Student: The target is the low molecular weight protein-tyrosine-phosphatase of Streptomyces coelicolor, and the design is a 90-residue minibinder.

Target sequence: MTYRVCFVCTGNICRSPMAEAVFRARVEDAGLGHLVEADSAGTGGWHEGEGADPRTEAVLADHGYGLDHAARQFQQSWFSRLDLVVALDAGHLRALRRLAPTERDAAKVRLLRSYDPAVAGGDLDVPDPYYGGRDGFEECLEMVEAASTGLLAAVREQVEGRAA

Starting binder: MREKAKERVKELKKLVIELLKKGLGNDPEYKQVVKDYRKAKNSGEVPLILIYAWRGLYEVSELAKKNGLKNAKKTAEILMKEVKKDAPPV

Structure prediction before any mutation:
Amino acid sequence: MTYRVCFVCTGNICRSPMAEAVFRARVEDAGLGHLVEADSAGTGGWHEGEGADPRTEAVLADHGYGLDHAARQFQQSWFSRLDLVVALDAGHLRALRRLAPTERDAAKVRLLRSYDPAVAGGDLDVPDPYYGGRDGFEECLEMVEAASTGLLAAVREQVEGRAA
Amino acid sequence: MREKAKERVKELKKLVIELLKKGLGNDPEYKQVVKDYRKAKNSGEVPLILIYAWRGLYEVSELAKKNGLKNAKKTAEILMKEVKKDAPPV
Repeated sequence: MTYRVCFVCTGNICRSPMAEAVFRARVEDAGLGHLVEADSAGTGGWHEGEGADPRTEAVLADHGYGLDHAARQFQQSWFSRLDLVVALDAGHLRALRRLAPTERDAAKVRLLRSYDPAVAGGDLDVPDPYYGGRDGFEECLEMVEAASTGLLAAVREQVEGRAA
Repeated sequence: MREKAKERVKELKKLVIELLKKGLGNDPEYKQVVKDYRKAKNSGEVPLILIYAWRGLYEVSELAKKNGLKNAKKTAEILMKEVKKDAPPV
């Protein structure tokens, strides 16, 4: 009965944990916490078990978001349990669709910024902030927040349709 | 190639010595970065080594900035640029 959303970037320490934290907060604020679950993962497994990057944690905390995170690699078998897989950039999208065992599962993978109407016709990637300073993480947060509004609306339609 | 790598190692060593002289080796963030870098080195995975080498230099740069160590900050920033050239996305 729970609608399950997983955010995916490369290492699961910067972009996808940030998206998870923001979206979870939006879900809770909308009163949908009992119907929607959010988590995150990486296309790579190098950071398995590590917390989020301290700059991700700092930016989230400064803007009032909580995060309890341990990095993990996205597994093919998870497609059967997930309703939506949200890729942070085109590279993640391609990797996840290649990993999907069926076209039905591949169709679950969407770009995060495809939910931001202000980016229509533009660049849908959330750039990797890792090799920059705090400003890059703040910009990542802004992109994530903007996309999360449209994402919440789309997910709400799915879960309220199910309840009807 | 080897000569540039040896030069970078010498510069990194000077950075570490400056931090130790200021007692900054006890900073919790610095200690955590050293642990992560050592784990990455022991793994033998070059992409991970580069990721955590950059992170370590970033923390060194921030500590140097916070403590007015202008030469250490500048050296760390130069090394960060060099590491980034070969480092993978995260």

What is the site like?

Tutor: It is mostly loops, carrying the target's T10 to I13, the rings of W46, H47, Y130 and Y131, and the acidic E50, D53 and D128. The structures and binding outcomes we discuss are all computed, so experiments might show something different.

Student: Give me a call on P47L/L48M in the binder: keep, cut, or indifferent?

Tutor: Cut; predicted binding worsens. Both helix 3 positions stay hydrophobic. Neither the start nor this variant has a reliable placement on the target, so contacts cannot explain the drop.

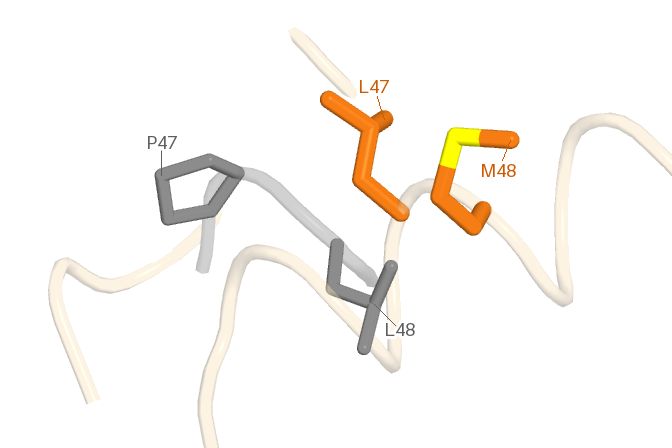
P47L/L48M, with the old binder overlaid on the new pose, old side chains gray and new ones orange; target residues, otherwise blue, are too distant to appear. Each close-up shows one of several predicted models, with close polar atoms joined by dashes; a bond that most other predictions lack is treated as absent in the text.

Student: Is I51T tolerated without loss of affinity?

Tutor: Yes, predicted affinity is about unchanged. This helix 3 side chain shrinks and gains a hydroxyl, but the pose stays uncertain. The start remains the current lead.

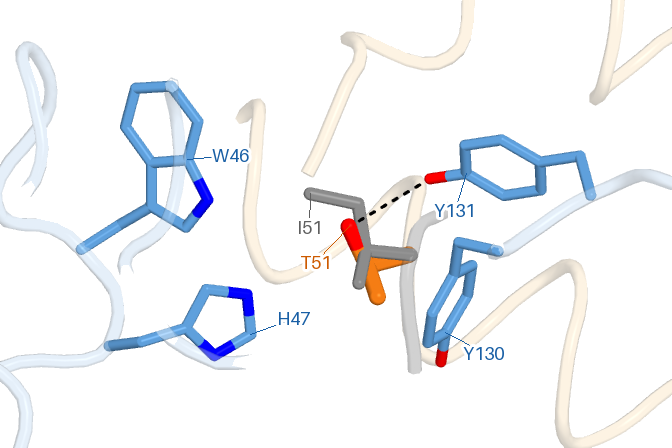
I51T with target W46, H47, Y130 and Y131.

Student: K13E/Y52L: good idea or bad idea for binding?

Tutor: Good idea; predicted affinity rises sharply, and this becomes the current lead. A credible pose emerges, with binder L52 in helix 3 grazing target Y130 and binder E13 in helix 1 making no lasting contact. The smaller leucine may let the helix settle, or the charge reversal may act indirectly; their effects cannot be separated.

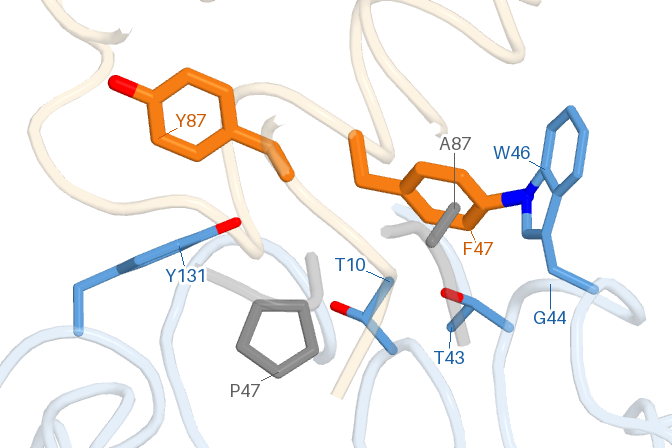
P47F and A87Y, with the old binder overlaid on the new pose, beside target T10, W46 and Y131.

Student: Before we build on that, take P47F/Y58Q/A87Y, which comes just ahead of it and is also made from the start. Will the target be bound less tightly?

Tutor: Yes, less tightly than by the start, the predictions say. Helix 3 gains a ring at 47 and loses one at 58, while loop position 87 grows. With no reliable pose, the cause is unclear. Only K13E/Y52L carries forward.

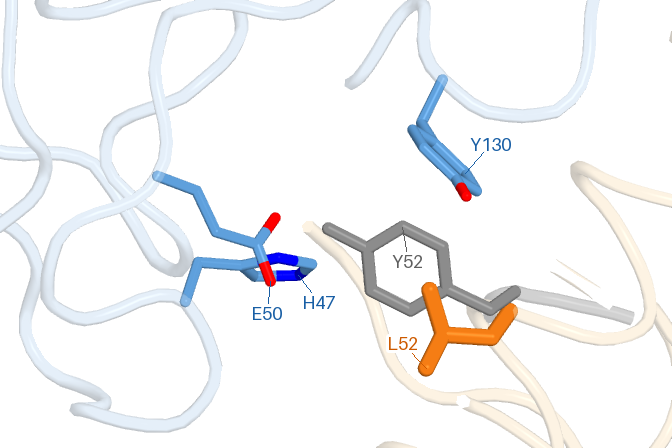
Y52L with target H47, E50 and Y130.

Student: Claim: E45L/P89K and the current lead bind about equally. True or false?

Tutor: Probably false; modelled binding looks worse, with some doubt. Binder loop position 45 stays out of steady contact. Binder P89 skims target T10, D128 and Y131, whereas K89 forms a salt bridge with target D89. Despite other new contacts, binder P47 leaves target W46, and binder R55 switches from target D53 to E50. That rearrangement may cost more than it gains, so the lead stands.

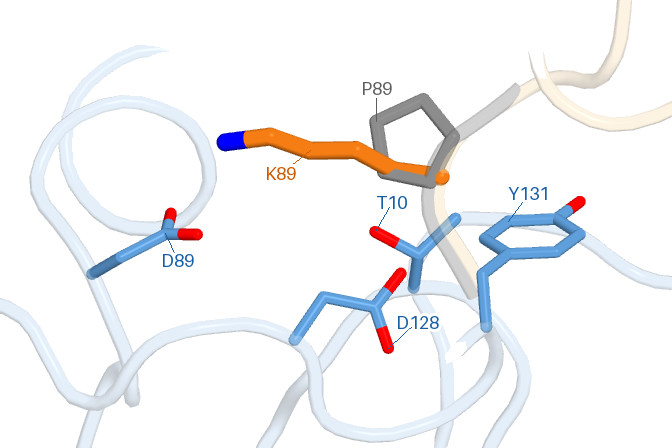
P89K with target T10, D89, D128 and Y131.

Student: Before I put P47Q on the order sheet, does it hurt binding?

Tutor: No, it is predicted to be essentially neutral. Glutamine rests against target W46 as proline does, suggesting that this contact does not require proline. Binder R55 again trades target D53 for E50, so that switch alone need not be costly. The lead keeps P47.

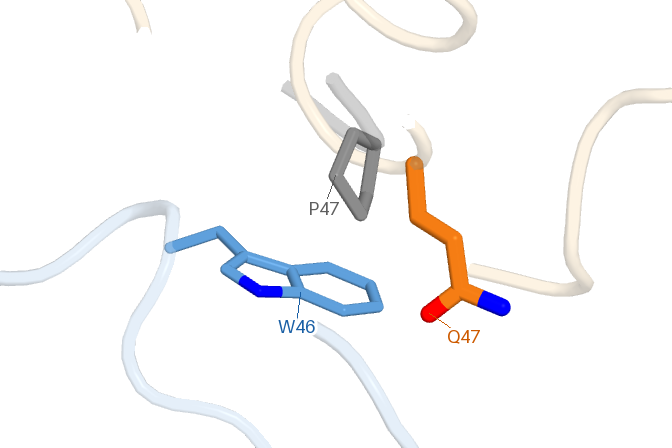
P47Q with target W46.

Student: Keep, cut, or indifferent on R55V/A87M/P89Y?

Tutor: Cut; predicted binding is far worse, and the pose becomes unreliable. In the lead, binder R55 on helix 3 pairs with target D53 and lies against Y130, while binder A87 sits on target Y131. Valine cannot form a salt bridge, and larger residues at 87 and 89 may crowd the loop, but no single mutation can be blamed here.

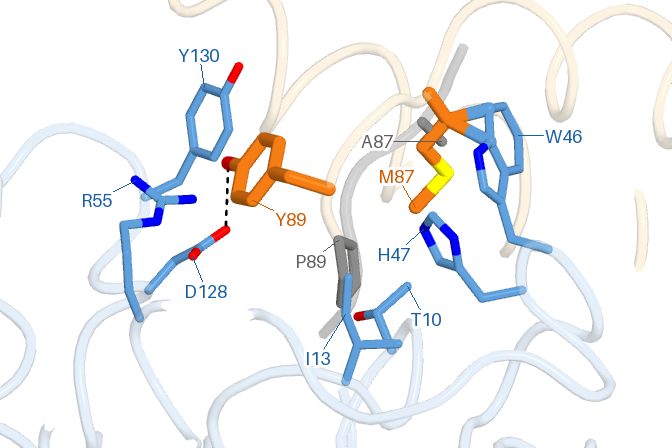
A87M and P89Y, with the old binder overlaid on the new pose, near target residues including T10, W46, D128 and Y130.

Student: Can the binder take P47Y/I51A without losing affinity?

Tutor: Yes, computed affinity holds, though the lead stays as it is. Binder Y47 keeps the contact with target W46. Binder A51 loses isoleucine's reach to that ring but retains packing and a backbone hydrogen bond with target Y130. Binder L48 now meets target H47, which may compensate.

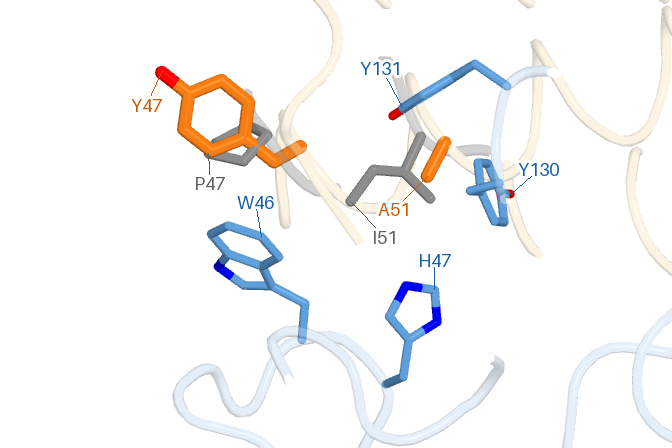
P47Y/I51A with target W46, H47, Y130 and Y131.

Student: R55I by itself: good idea or bad?

Tutor: Bad idea; predicted binding drops steeply, and no dependable pose remains. Isoleucine is shorter than arginine and has no charge to offer target D53. Together with the earlier valine variant, this suggests that binder position 55 needs a long, positive side chain that can also lie along target Y130.

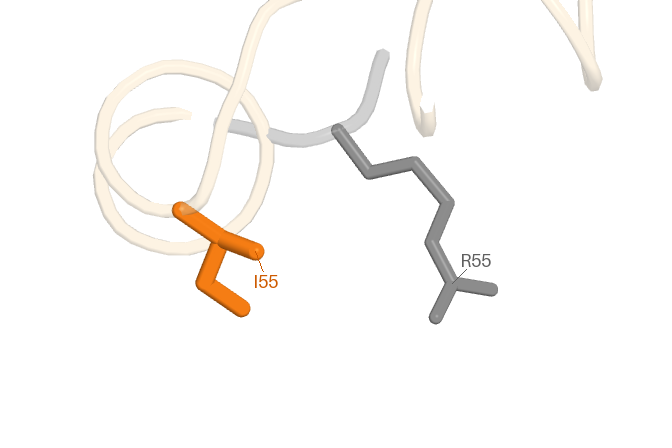
R55I, with the old binder overlaid on the new pose and no target residue near enough to draw.

Student: Will the target be held less tightly after E45W/P47I/A87Q?

Tutor: Yes, far less tightly in the prediction, with no settled placement. In the lead, binder E45 has no steady partner, while P47 and A87 touch target W46 and Y131 respectively. Every variant that enlarges A87 has fared poorly, hinting at limited room, but each carries other mutations too.

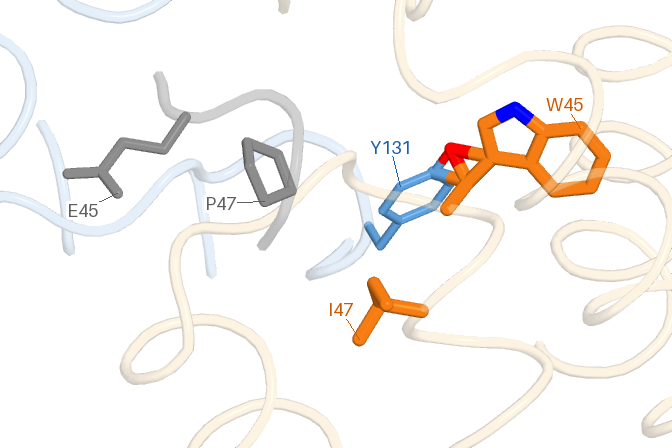
E45W and P47I, with the old binder overlaid on the new pose, and target Y131.

Student: True or false: R8Y/I51V/P89K binds about as well as the current lead?

Tutor: Probably false; the prediction leans toward weaker binding. Binder V51 keeps its contacts with target Y130, but both it and binder L48 lose target W46, which could explain a decline. Binder K89 only brushes the target, as proline does, and position 8 on helix 1 has no steady contact either way. The lead stands.

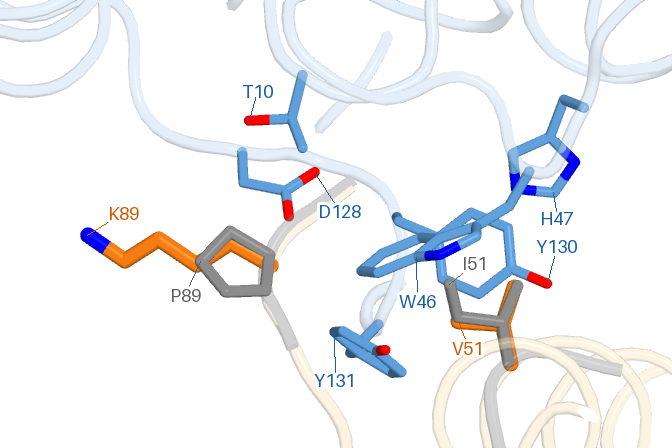
I51V and P89K with target T10, W46, H47, D128, Y130 and Y131.

Student: If I order R8W/I51T/K74E, should I expect binding to suffer?

Tutor: No, predicted binding improves greatly, making this the current lead. Binder T51 gives up isoleucine's packing on target W46, gains a hydrogen bond to H47 and keeps its Y130 contacts. Binder L48 also settles against target H47. Binder positions 8 and 74, the latter on helix 4, have no steady partner before or after. The hydroxyl is a plausible contributor, but I51T is neutral in the starting design, so context appears to matter.

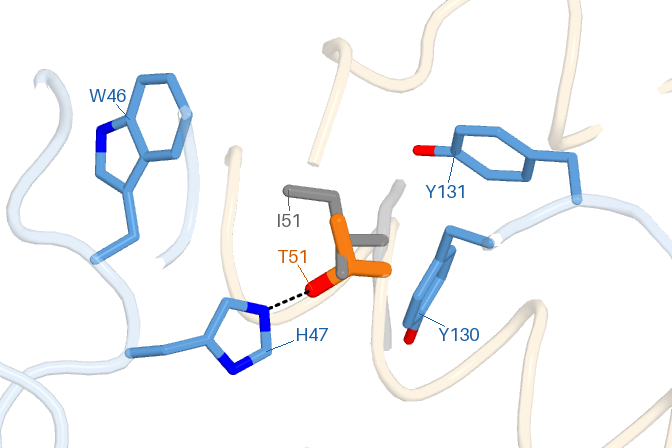
I51T with target W46, H47, Y130 and Y131.

Student: What is your call on K84I/P88F: keep, cut, or indifferent?

Tutor: Cut; modelled binding is much weaker, and the pose is uncertain. In the lead, binder K84 on helix 4 lies against target Y131. Binder P88, in the following loop, touches target W46 and has a backbone hydrogen bond with Y131. Proline's rigidity may hold that arrangement together, although either mutation could be responsible.

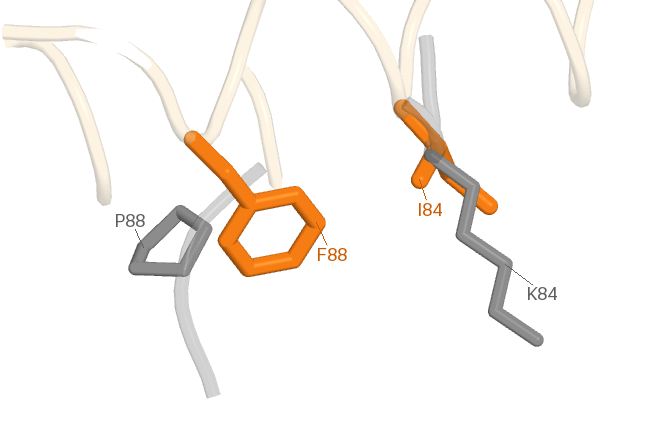
K84I/P88F, with the old binder overlaid on the new pose and no target residue within drawing range.

Student: Is T51V tolerated?

Tutor: No, a great deal of predicted affinity is lost. Valine has nearly threonine's shape, with a methyl replacing the hydroxyl. It touches target W46 and Y130, but the hydrogen bond to H47 and the backbone bond to Y130 disappear. Binder P47 and L48 also lose target W46 and H47 respectively. This points to the hydroxyl mattering in the current lead, even though the previous one tolerates alanine alongside P47Y.

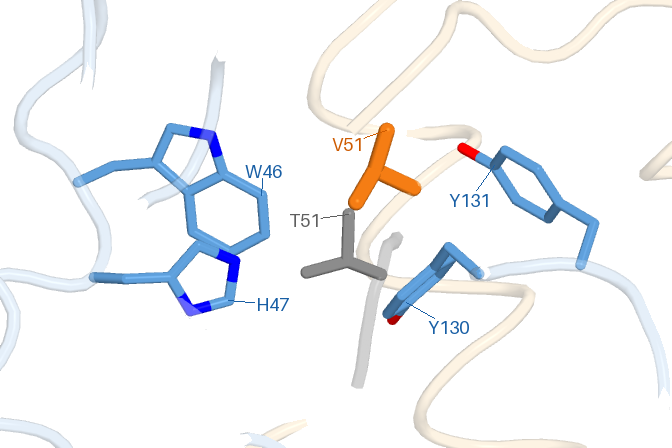
T51V with target W46, H47, Y130 and Y131.

Student: Is D27N/P28E a good or bad idea for binding?

Tutor: Neither, really; predicted binding holds steady. These binder positions, where a loop enters helix 2, have no lasting target contact before or after. Binder E45 picks up target W46 as binder P88 lets it go, perhaps an even trade. The lead is unchanged.

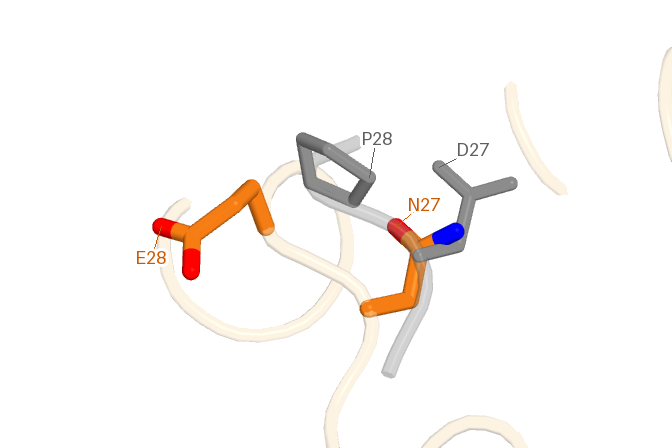
D27N/P28E, with no target residue close enough to show.

Student: Does T75V loosen the grip on the target?

Tutor: Yes, predicted binding is far weaker, with no trustworthy pose. Binder T75 on helix 4 has no steady target partner, so contacts do not explain this. Its hydroxyl might support the binder's own fold.

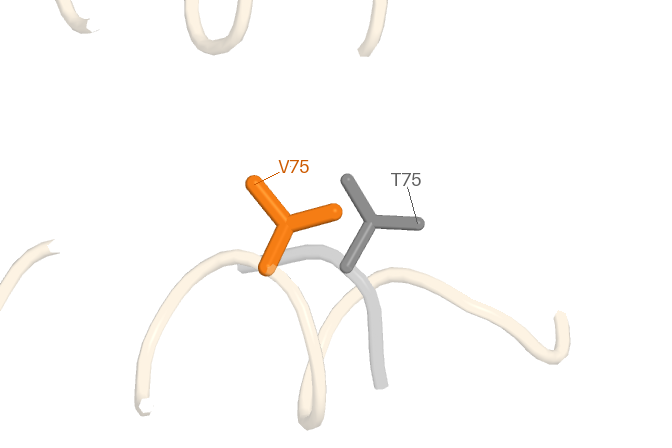
T75V, with the old binder overlaid on the new pose and no target residue near enough to draw.

Student: Claim: E29L binds about as well as the current lead. True or false?

Tutor: False; it is predicted to bind better and becomes the current lead. Neither glutamate nor leucine at this helix 2 position keeps contact with the target. Leucine might stabilize the binder's helices, but that is conjecture.

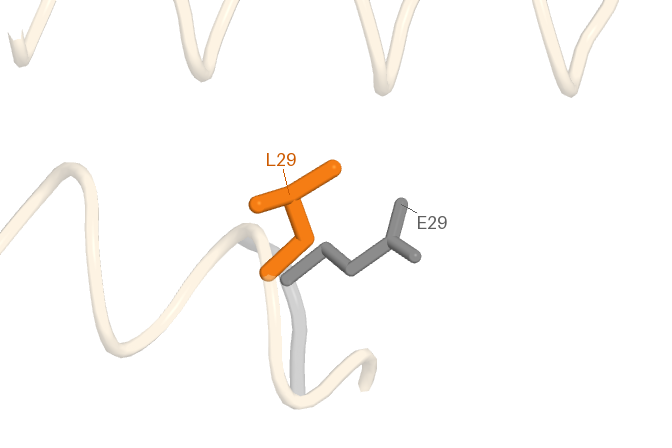
E29L, with no target residue within drawing range.

Student: Before K84L/P88W goes on the order sheet, does it hurt binding?

Tutor: Yes, predicted binding suffers, so it is not kept. Binder L84 still touches target Y131, and binder W88 preserves proline's contacts with target W46 and Y131. However, binder V90 loses its packing on target Y131. As with K84I/P88F, a bulky ring replacing proline may disturb the terminal loop, though neither mutation is isolated.

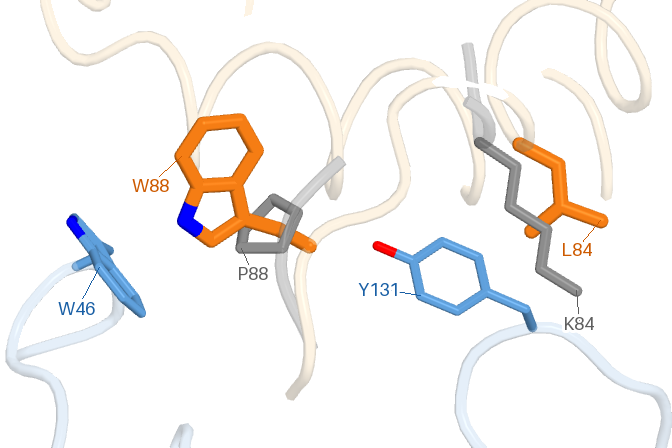
K84L/P88W with target W46 and Y131.

Student: Which design comes out best overall?

Tutor: The one carrying R8W/K13E/E29L/I51T/Y52L/K74E. It has a confidently modelled interface and is predicted to bind far better than the start.

Final sequence: MREKAKEWVKELEKLVIELLKKGLGNDPLYKQVVKDYRKAKNSGEVPLILTLAWRGLYEVSELAKKNGLKNAKETAEILMKEVKKDAPPV

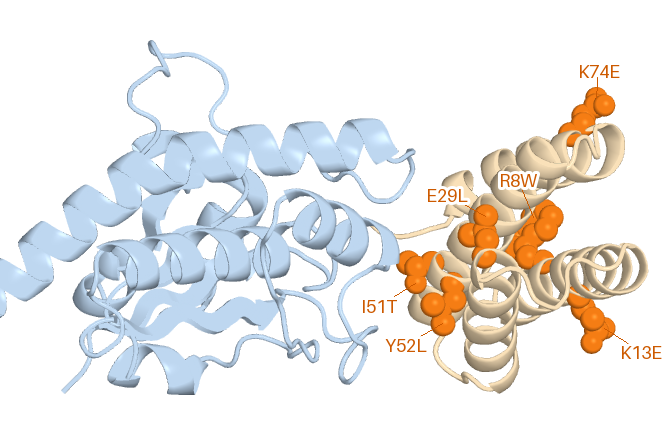
The final complex, with the target pale blue, the binder pale orange and side chains that differ from the start as orange spheres.

Student: So what does this target want from a binder?

Tutor: The predictions favor packing against its aromatic loops, supported by well-placed polar groups. The clearest evidence is on binder helix 3: a small hydroxyl-bearing T51 for target H47, and a long, positive R55 for target D53 and Y130.

Around them, binder L48 and L52 give hydrophobic cover to target H47, binder W54 lies across target Y130 to G132, and binder Y58 meets target R55 and G133. Binder position 47 is more permissive, touching target W46 as proline, glutamine or tyrosine. From helix 2, binder Q32 meets target P54 and binder K39 pairs with target E50. Binder K84, small A87, rigid P88 and V90 gather around target Y131, and V90 also bonds through its backbone to target T10 and G11. Several of these roles rest on the modelled structure alone.

The predictions argue against valine at binder position 51, branched hydrophobics at 55 and, less certainly, added bulk at 87 to 89. They also favor retaining binder L29 and T75, although neither steadily touches the target.